A binder to this site on carbon monoxide dehydrogenase from Thermoprotei faced two chemical demands. Nonpolar side chains from strands, loops and a helix offered surface to cover, while the polar groups among them would need hydrogen-bond partners wherever water was displaced.

Target sequence: MYSVGKLQIKNTIVINAPRNKVAEFFNDPVKVVECVPGIQSHEIKGTNFKAKVKFKVGAISGTFNTEGYIKEMKPQESYEVYLKGGSIGNSFEAKATVTLSDVEGGKTKLEYSADAKLGGMLAALGRVVENVAADIVKQLFECAEKKVSA

Starting minibinder, 93 residues: SELEKELLSLQKEYFDLSDIMKDLADKFEELNGIKGLKDIGGSIPGIAKLVEALKKIAKDDESKKIYEQNKKNFKILKSLREKIEEVLAKINN

This is the structural model for those sequences.
């Protein structure tokens, strides 16, 4: 009758910053949310957030209401990220594990694995959503590098 | 390809209309002092429930106009979803 798409998203990125600085970023939801491309407004309560984001990334555009949390699971090492949100005719809910490790040159390797449930049009656009998600994460951590280097 | 260009155009129409419907739902919530109505509209069945809720709640002329507009917008959005599905099927074959 109606469909819900399921998608697993995995990637590895290298952040040009020491692991302790990347961890400080993850432990500060305000800084994280401020680095989301298209962020319009946010409300932070402890580790929980609500945000309104105006996207224009590839074929996906529009204003999305989001909420979630970022929880440190192991100090400076791993985090659980929960996101849910959507717009009319579009919905998503995702839970991710983020793992940080040291690499050469004082840099951080970030590995993430997320399981996502997609509703509405997002369910039909699985590959597009995967590409958009990867691009959003890349832009977020480019922003994070600038913030931790300042 | 022509199919990929058609897909991008249909996707833009879908997301633009989604934004229009969200703005109307926001206005409806404001006029009627309610919250959370647009949160149920994340899927096609959810939008059907949203439109039914607008019908039940709307009492004044402006709220009824929003209901009528989003009822029309829902039909178009559903048609766009179906067209996108058809184009995706052609691209993947």
């Amino acid at each position: 009758m109606y469909s819900v798409g399921k998608l697993q998203i995995k990637n590895t990125i290298v952040i040009n910053a020491p692991r302790n600085k990347v961890a400080e970023f993850f432990n500060d939801p305000v800084k994280v949310v401020e680095c989301v491309p298209g962020i319009q407004s946010h409300e932070i309560k402890g580790t929980n957030f609500k945000a309104k984001v105006k996207f224009k990334v590839g074929a996906i555009s529009g204003t999305f209401n989001t909420e979630g949390y970022i929880k440190e699971m192991k100090p400076q090492e791993s985090y659980e990220v929960y996101l849910k949100g959507g717009s009319i005719g579009n919905s998503f809910e995702a839970k991710a594990t983020v793992t940080l490790s040291d690499v050469e040159g004082g840099k951080t390797k970030l590995e993430y694995s997320a399981d996502a449930k997609l509703g509405g049009m997002l369910a039909a656009l699985g590959r597009v959503v995967e590409n958009v998600a990867a691009d959003i994460v890349k832009q977020l951590f480019e922003c994070a590098e600038k913030k931790v280097s300042a | 390809s022509e199919l990929e260009k058609e897909l991008l155009s249909l996707q833009k129409e879908y997301f633009d209309l989604s934004d229009i419907m969200k703005d109307l739902a926001d206005k409806f919530e404001e006029l009627n002092g309610i919250k959370g109505l647009k949160d149920i509209g994340g899927s096609i069945p959810g939008i059907a429930k949203l439109v039914e809720a607008l019908k039940k709640i709307a009492k004044d002329d402006e709220s009824k106009k929003i209901y009528e507009q989003n009822k029309k917008n829902f039909k178009i959005l559903k048609s766009l979803r179906e067209k996108i599905e058809e184009v995706l099927a052609k691209i993947n074959n």

All structures and binding outcomes here were computed, and none was measured. Each variant was made from, and compared with, the best design up to that point, called the reference.

## Variant 1: Asp19→Asn

After Asp19→Asn in helix 1, the binder was predicted to bind about as before. Aspartate had rested against target Gly62 and hydrogen-bonded to the backbone of Thr63, whereas asparagine bonded to the backbone of target Ser61. One backbone bond apparently replaced another, and the starting design remained the reference.

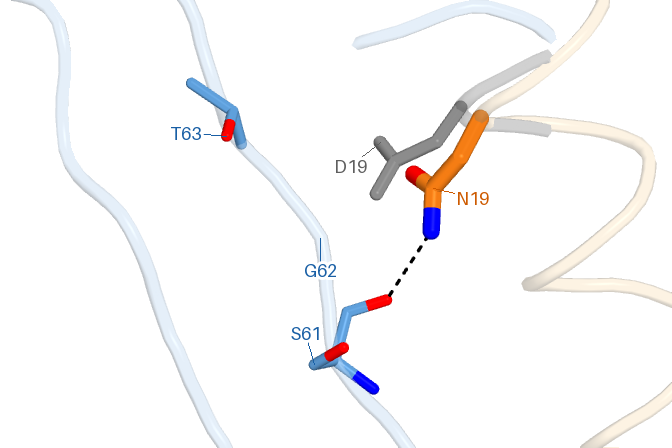
Asp19→Asn beside target Ser61, Gly62 and Thr63, with the old side chain gray, the new one orange and target residues blue. The close-ups each come from a single predicted structure, whose polar contacts are dashed; some don't hold up in repeat predictions, and the text doesn't count them.

## Variant 2: Gln11→Ala

With the reference as the baseline, Gln11→Ala in helix 1 raised predicted affinity. Glutamine had lain against target Ala59 and Leu125, while alanine only grazed Ile60. Binder Phe15 also exchanged contacts with target Ala59 and Leu122 for one with Phe55, so the small, helix-favoring residue may have let the ring settle differently. Ala11 was carried forward.

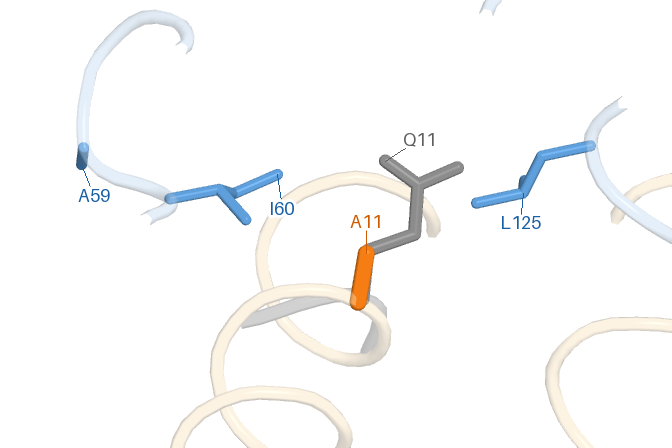
Gln11→Ala with target Ala59, Ile60 and Leu125.

## Variant 3: Phe15→Tyr

Given Phe15→Tyr in helix 1, binding was expected to diminish. Phenylalanine had nestled against target Phe55, Ile60 and Asn90, but the variant could not be placed reliably. Burying a hydroxyl in these largely nonpolar surroundings was plausibly costly, and Phe15 stayed.

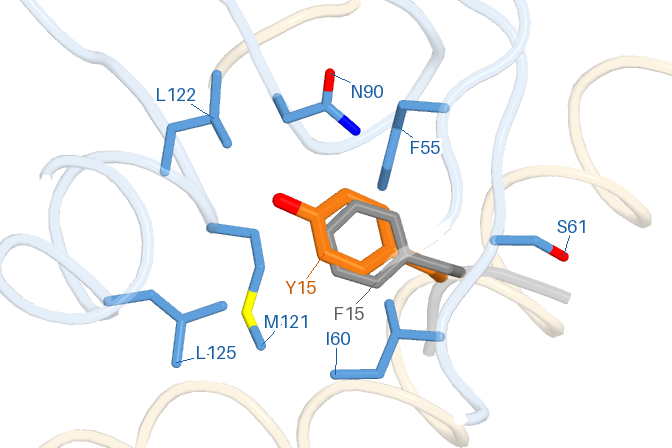
Phe15→Tyr among target Phe55, Ile60, Asn90 and Met121.

## Variant 4: Phe15→Gln

Taken alone, Phe15→Gln gave a variant predicted to bind far less tightly than the reference. No dependable bound structure emerged. A flexible, polar amide presumably could not replace the ring against target Phe55 and Ile60, and the substitution was dropped.

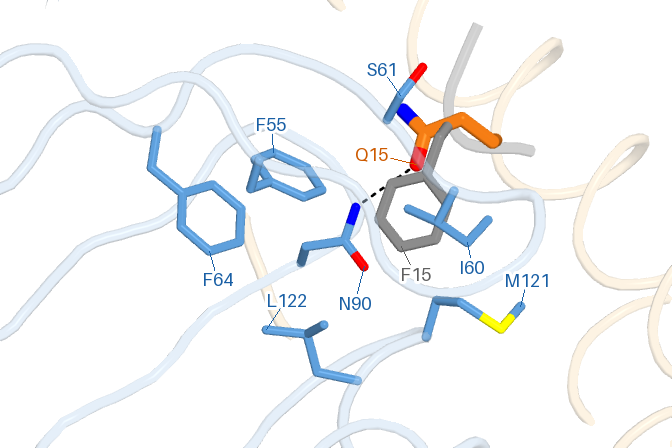
Phe15→Gln with target Phe55, Ile60, Phe64 and Asn90.

## Variant 5: Lys12→Thr

After Lys12→Thr, the binder was predicted to bind more loosely. Lysine had only brushed target Ala59 and Ile60, and the variant's placement was uncertain, so contacts did not explain the loss. Threonine branches at its β-carbon, which may have destabilized helix 1. Lys12 was retained.

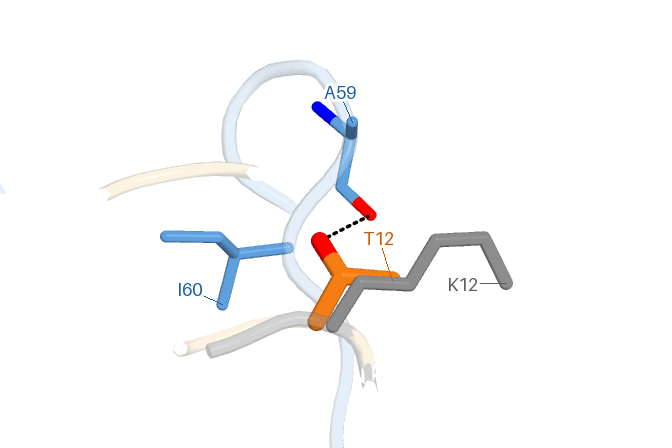
Lys12→Thr near target Ala59 and Ile60.

## Variant 6: Arg81→Glu

Relative to the reference, Arg81→Glu in helix 3 kept predicted affinity near baseline. Arginine had hydrogen-bonded to the backbone of target Gly120 and touched Met121. Glutamate kept only the latter contact, while binder Phe15 gained one with target Leu122. Neither the bond nor the positive charge appeared essential, and the reference was unchanged.

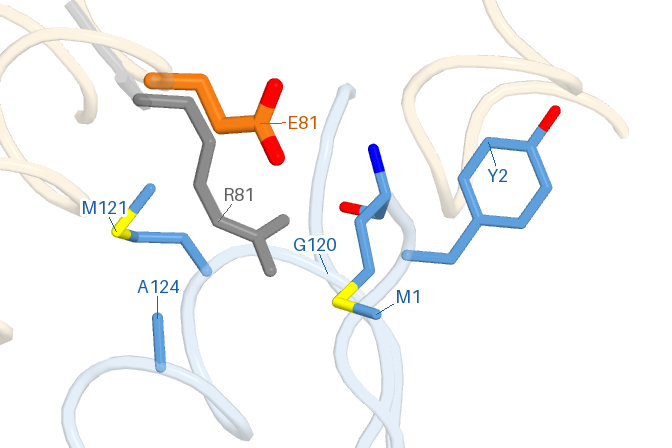
Arg81→Glu with target Tyr2, Gly120 and Met121.

## Variant 7: Phe15→Asn

Given Phe15→Asn, greatly diminished binding was expected. The new contacts could not be assigned with confidence, but asparagine was probably too short and polar to cover target Phe55 and Ile60. It was not adopted.

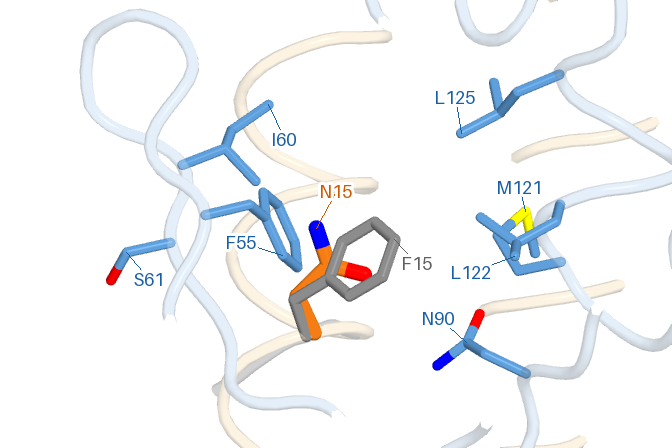
Phe15→Asn laid onto the earlier design's pose, among target Phe55, Ile60 and Asn90.

## Variant 8: Met21→Gln

On its own, Met21→Gln in helix 1 was predicted to loosen binding. Methionine had leaned on target Ile88, and the variant had no well-defined binding mode. Glutamine has a similar length, which suggested that nonpolar character mattered here. Met21 stayed.

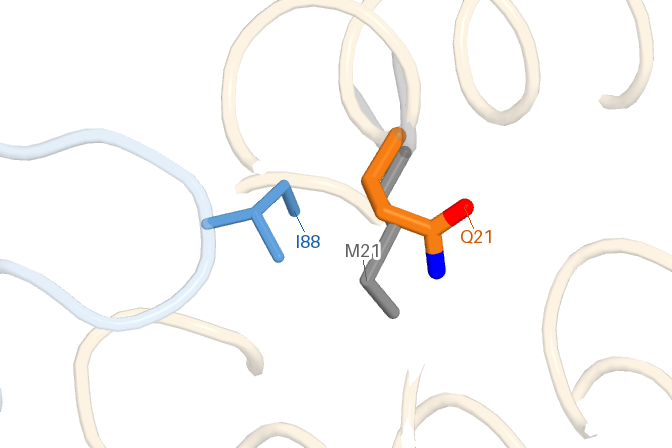
Met21→Gln beside target Ile88.

## Variant 9: Asp19→Thr

After Asp19→Thr, the binder was expected to hold the target more loosely. Aspartate had contacted target Gly62 and the Thr63 backbone, while threonine's contacts remained uncertain. Since neutral asparagine had been tolerated, shorter reach or β-branching seemed a likelier cause than lost charge. Asp19 was kept.

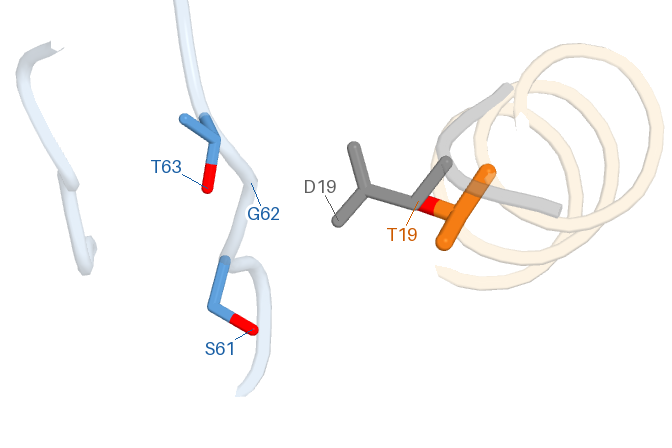
Asp19→Thr with target Ser61, Gly62 and Thr63.

## Variant 10: Gly42→His

Against the reference, Gly42→His in a binder loop left computed affinity about level. The backbone-to-backbone hydrogen bond with target Asn90 persisted, and histidine added contacts with target Gly86, Ser87 and Ser91. There seemed to be room for a side chain but little reward for this one, so Gly42 remained.

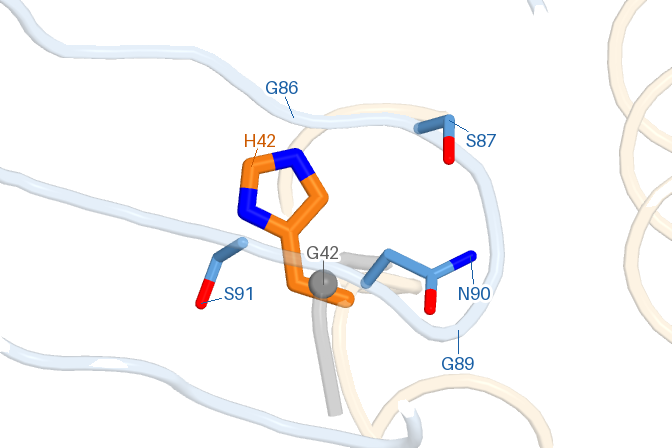
Gly42→His with target Gly86, Ser87, Asn90 and Ser91.

## Variant 11: Gly41→Asp

Given Gly41→Asp in the same loop, weaker binding was expected. Glycine had formed a main-chain hydrogen bond with target Gly89, and the variant could not be positioned with confidence. A side chain may have crowded this close approach or disfavored the loop's conformation. The substitution was set aside.

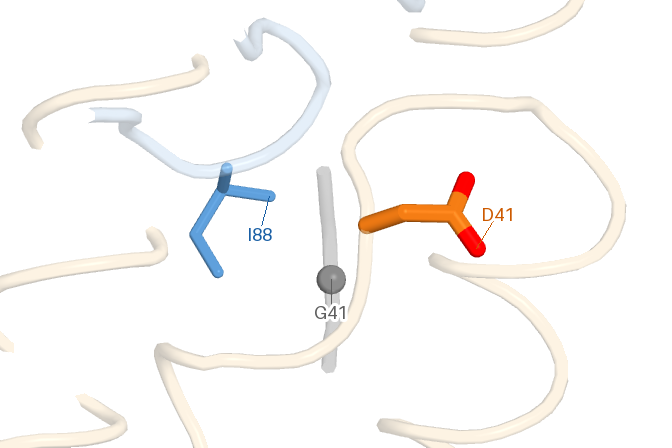
Gly41→Asp laid onto the earlier design's pose, near target Ile88.

## Variant 12: Phe15→Ile

Taken alone, the Phe15→Ile variant was predicted to bind far less tightly than the reference. Its bound geometry was unresolved, but hydrophobicity alone seemed insufficient against target Phe55, Ile60 and Asn90. Tyrosine had been the least damaging replacement, consistent with a need for a flat aromatic ring. Phe15 stayed.

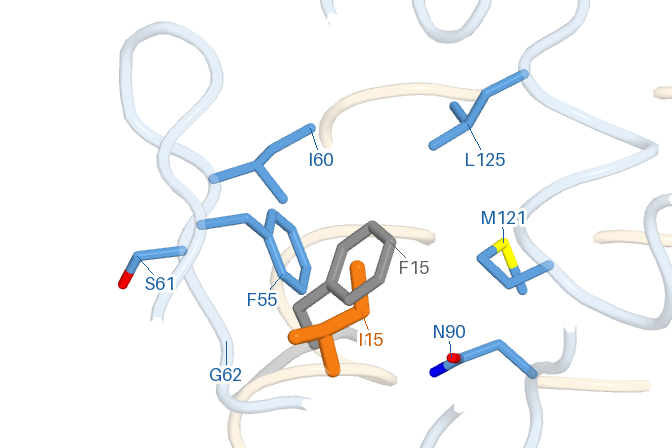
Phe15→Ile among target Phe55, Ile60, Asn90 and Leu125.

## Variant 13: Lys22→Asp

After Lys22→Asp in helix 1, the binder was predicted to bind tighter. Lysine had placed its positive charge near target Lys52, whereas aspartate made only glancing contact with target Asn65, Ser87 and Ile88. No salt bridge appeared, so relief of repulsion was the likeliest explanation. Asp22 joined Ala11 in the reference.

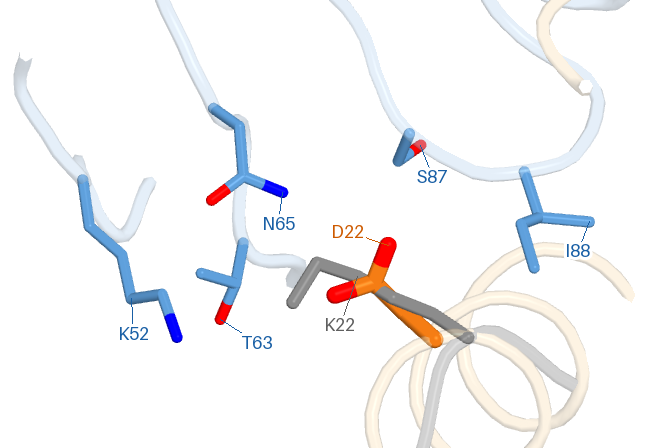
Lys22→Asp with target Lys52, Asn65, Ser87 and Ile88.

## Variant 14: Arg81→Met

With the updated reference as the baseline, Arg81→Met raised predicted affinity. Arginine had touched target Tyr2 and bonded to the Gly120 backbone, while methionine lay against target Met121. Helix 1 contacts also shifted: binder Tyr14 gained hydrogen bonds to target Ile88 and Asn90, while binder Phe15 and Ser18 lost some contacts. Glutamate had also reached Met121 without benefit, suggesting that an uncharged, nonpolar partner suited it better. Met81 was carried forward.

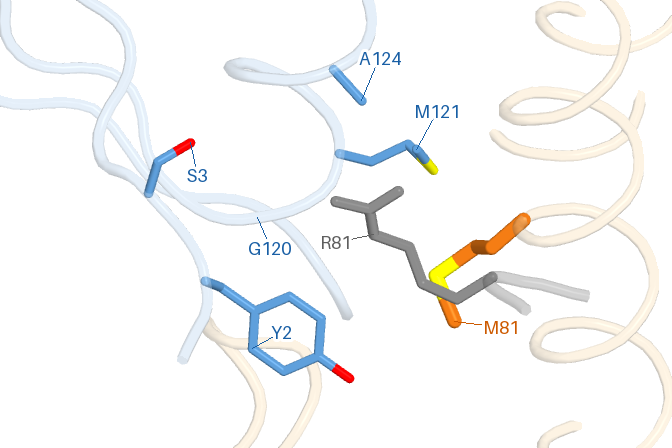
Arg81→Met with target Tyr2, Gly120 and Met121.

## Variant 15: Gly41→Leu

Given Gly41→Leu, binding was expected to fall sharply. Leucine touched target Ile88, but the main-chain bond to Gly89 disappeared. Binder Ala11 and Phe15 also lost target Leu125, and binder Asp19 lost its bond to target Thr63. With charged and nonpolar replacements both unfavorable, the position probably required glycine's small size or flexibility, and Gly41 was retained.

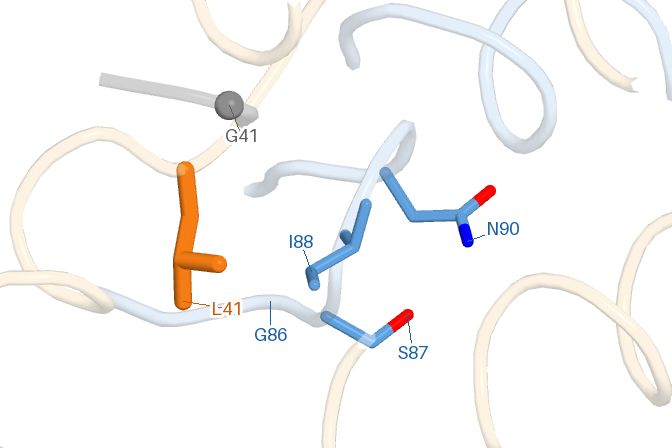
Gly41→Leu with target Gly86, Ser87, Ile88 and Asn90.

## Variant 16: Ser18→Ala

By itself, Ser18→Ala in helix 1 was predicted to make binding much weaker. Serine had hydrogen-bonded to the backbone of target Ile88, a residue that alanine scarcely reached. Bonds from binder Tyr14 to target Asn90 and from binder Asp19 to target Thr63 vanished too. The hydroxyl may therefore have anchored a wider polar network, and Ser18 stayed.

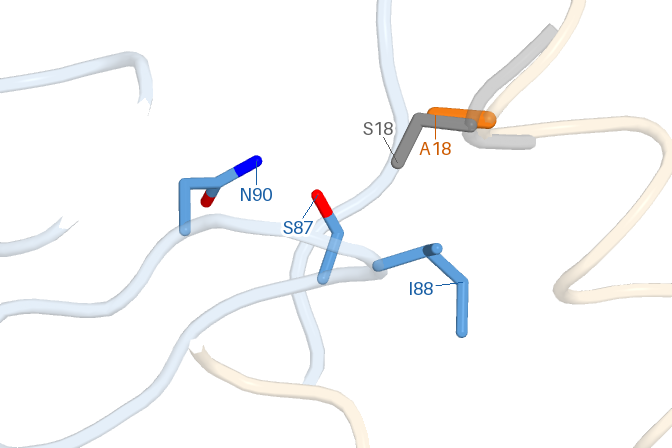
Ser18→Ala beside target Ser87, Ile88 and Asn90.

## Variant 17: Ile84→Ala

After Ile84→Ala in helix 3, the binder was predicted to bind tighter. Isoleucine had contacted target Met121 and Leu125, and alanine kept only Met121. Binder Ala11 and Phe15 now also reached that methionine, and Phe15 traded target Leu125 for Asn90, although binder Tyr14 lost its bonds to target Ile88 and Asn90. Removing bulk may have let both helices close around Met121. Ala84 was kept.

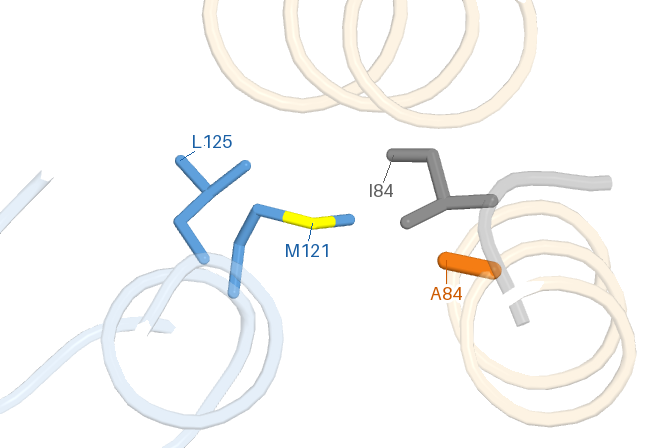
Ile84→Ala with target Met121 and Leu125.

## The resulting design

The best design carried Gln11→Ala/Lys22→Asp/Arg81→Met/Ile84→Ala. It was predicted to bind far better than the starting design, with a confidently modelled interface.

Final sequence: SELEKELLSLAKEYFDLSDIMDDLADKFEELNGIKGLKDIGGSIPGIAKLVEALKKIAKDDESKKIYEQNKKNFKILKSLMEKAEEVLAKINN

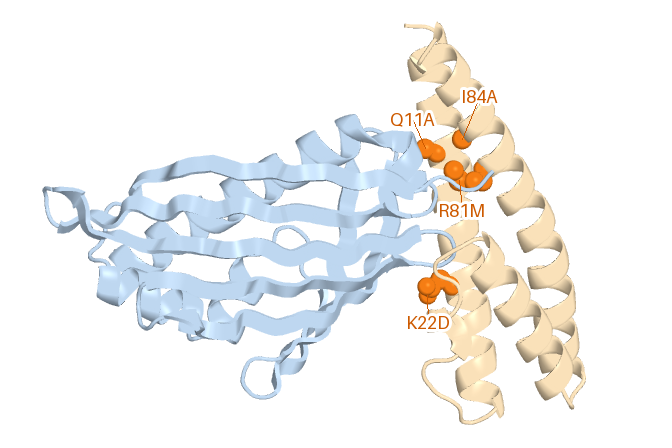
The final complex, with the target pale blue, the binder pale orange and side chains that differ from the start as orange spheres.

## What the target favored

The predictions favored phenylalanine at binder position 15, set against target Phe55, Ile60, Asn90 and Met121. They also favored hydrogen bonds to the target backbone from Ile88 to Asn90, supplied by the binder's Tyr14 and Ser18 hydroxyls and the main chain of its Gly41 and Gly42. Position 41 did best as glycine, whereas position 42 tolerated histidine.

Around this center, the preferred binder residues were alanine at 11 and 84 and methionine at 81, all meeting target Met121, with methionine at 21 and aspartate at 22 beside target Ile88. The predictions argued against replacing Phe15, removing the Ser18 hydroxyl, adding a side chain at 41, placing threonine at 12 or 19 or glutamine at 21, and leaving a positive charge at 22 near target Lys52.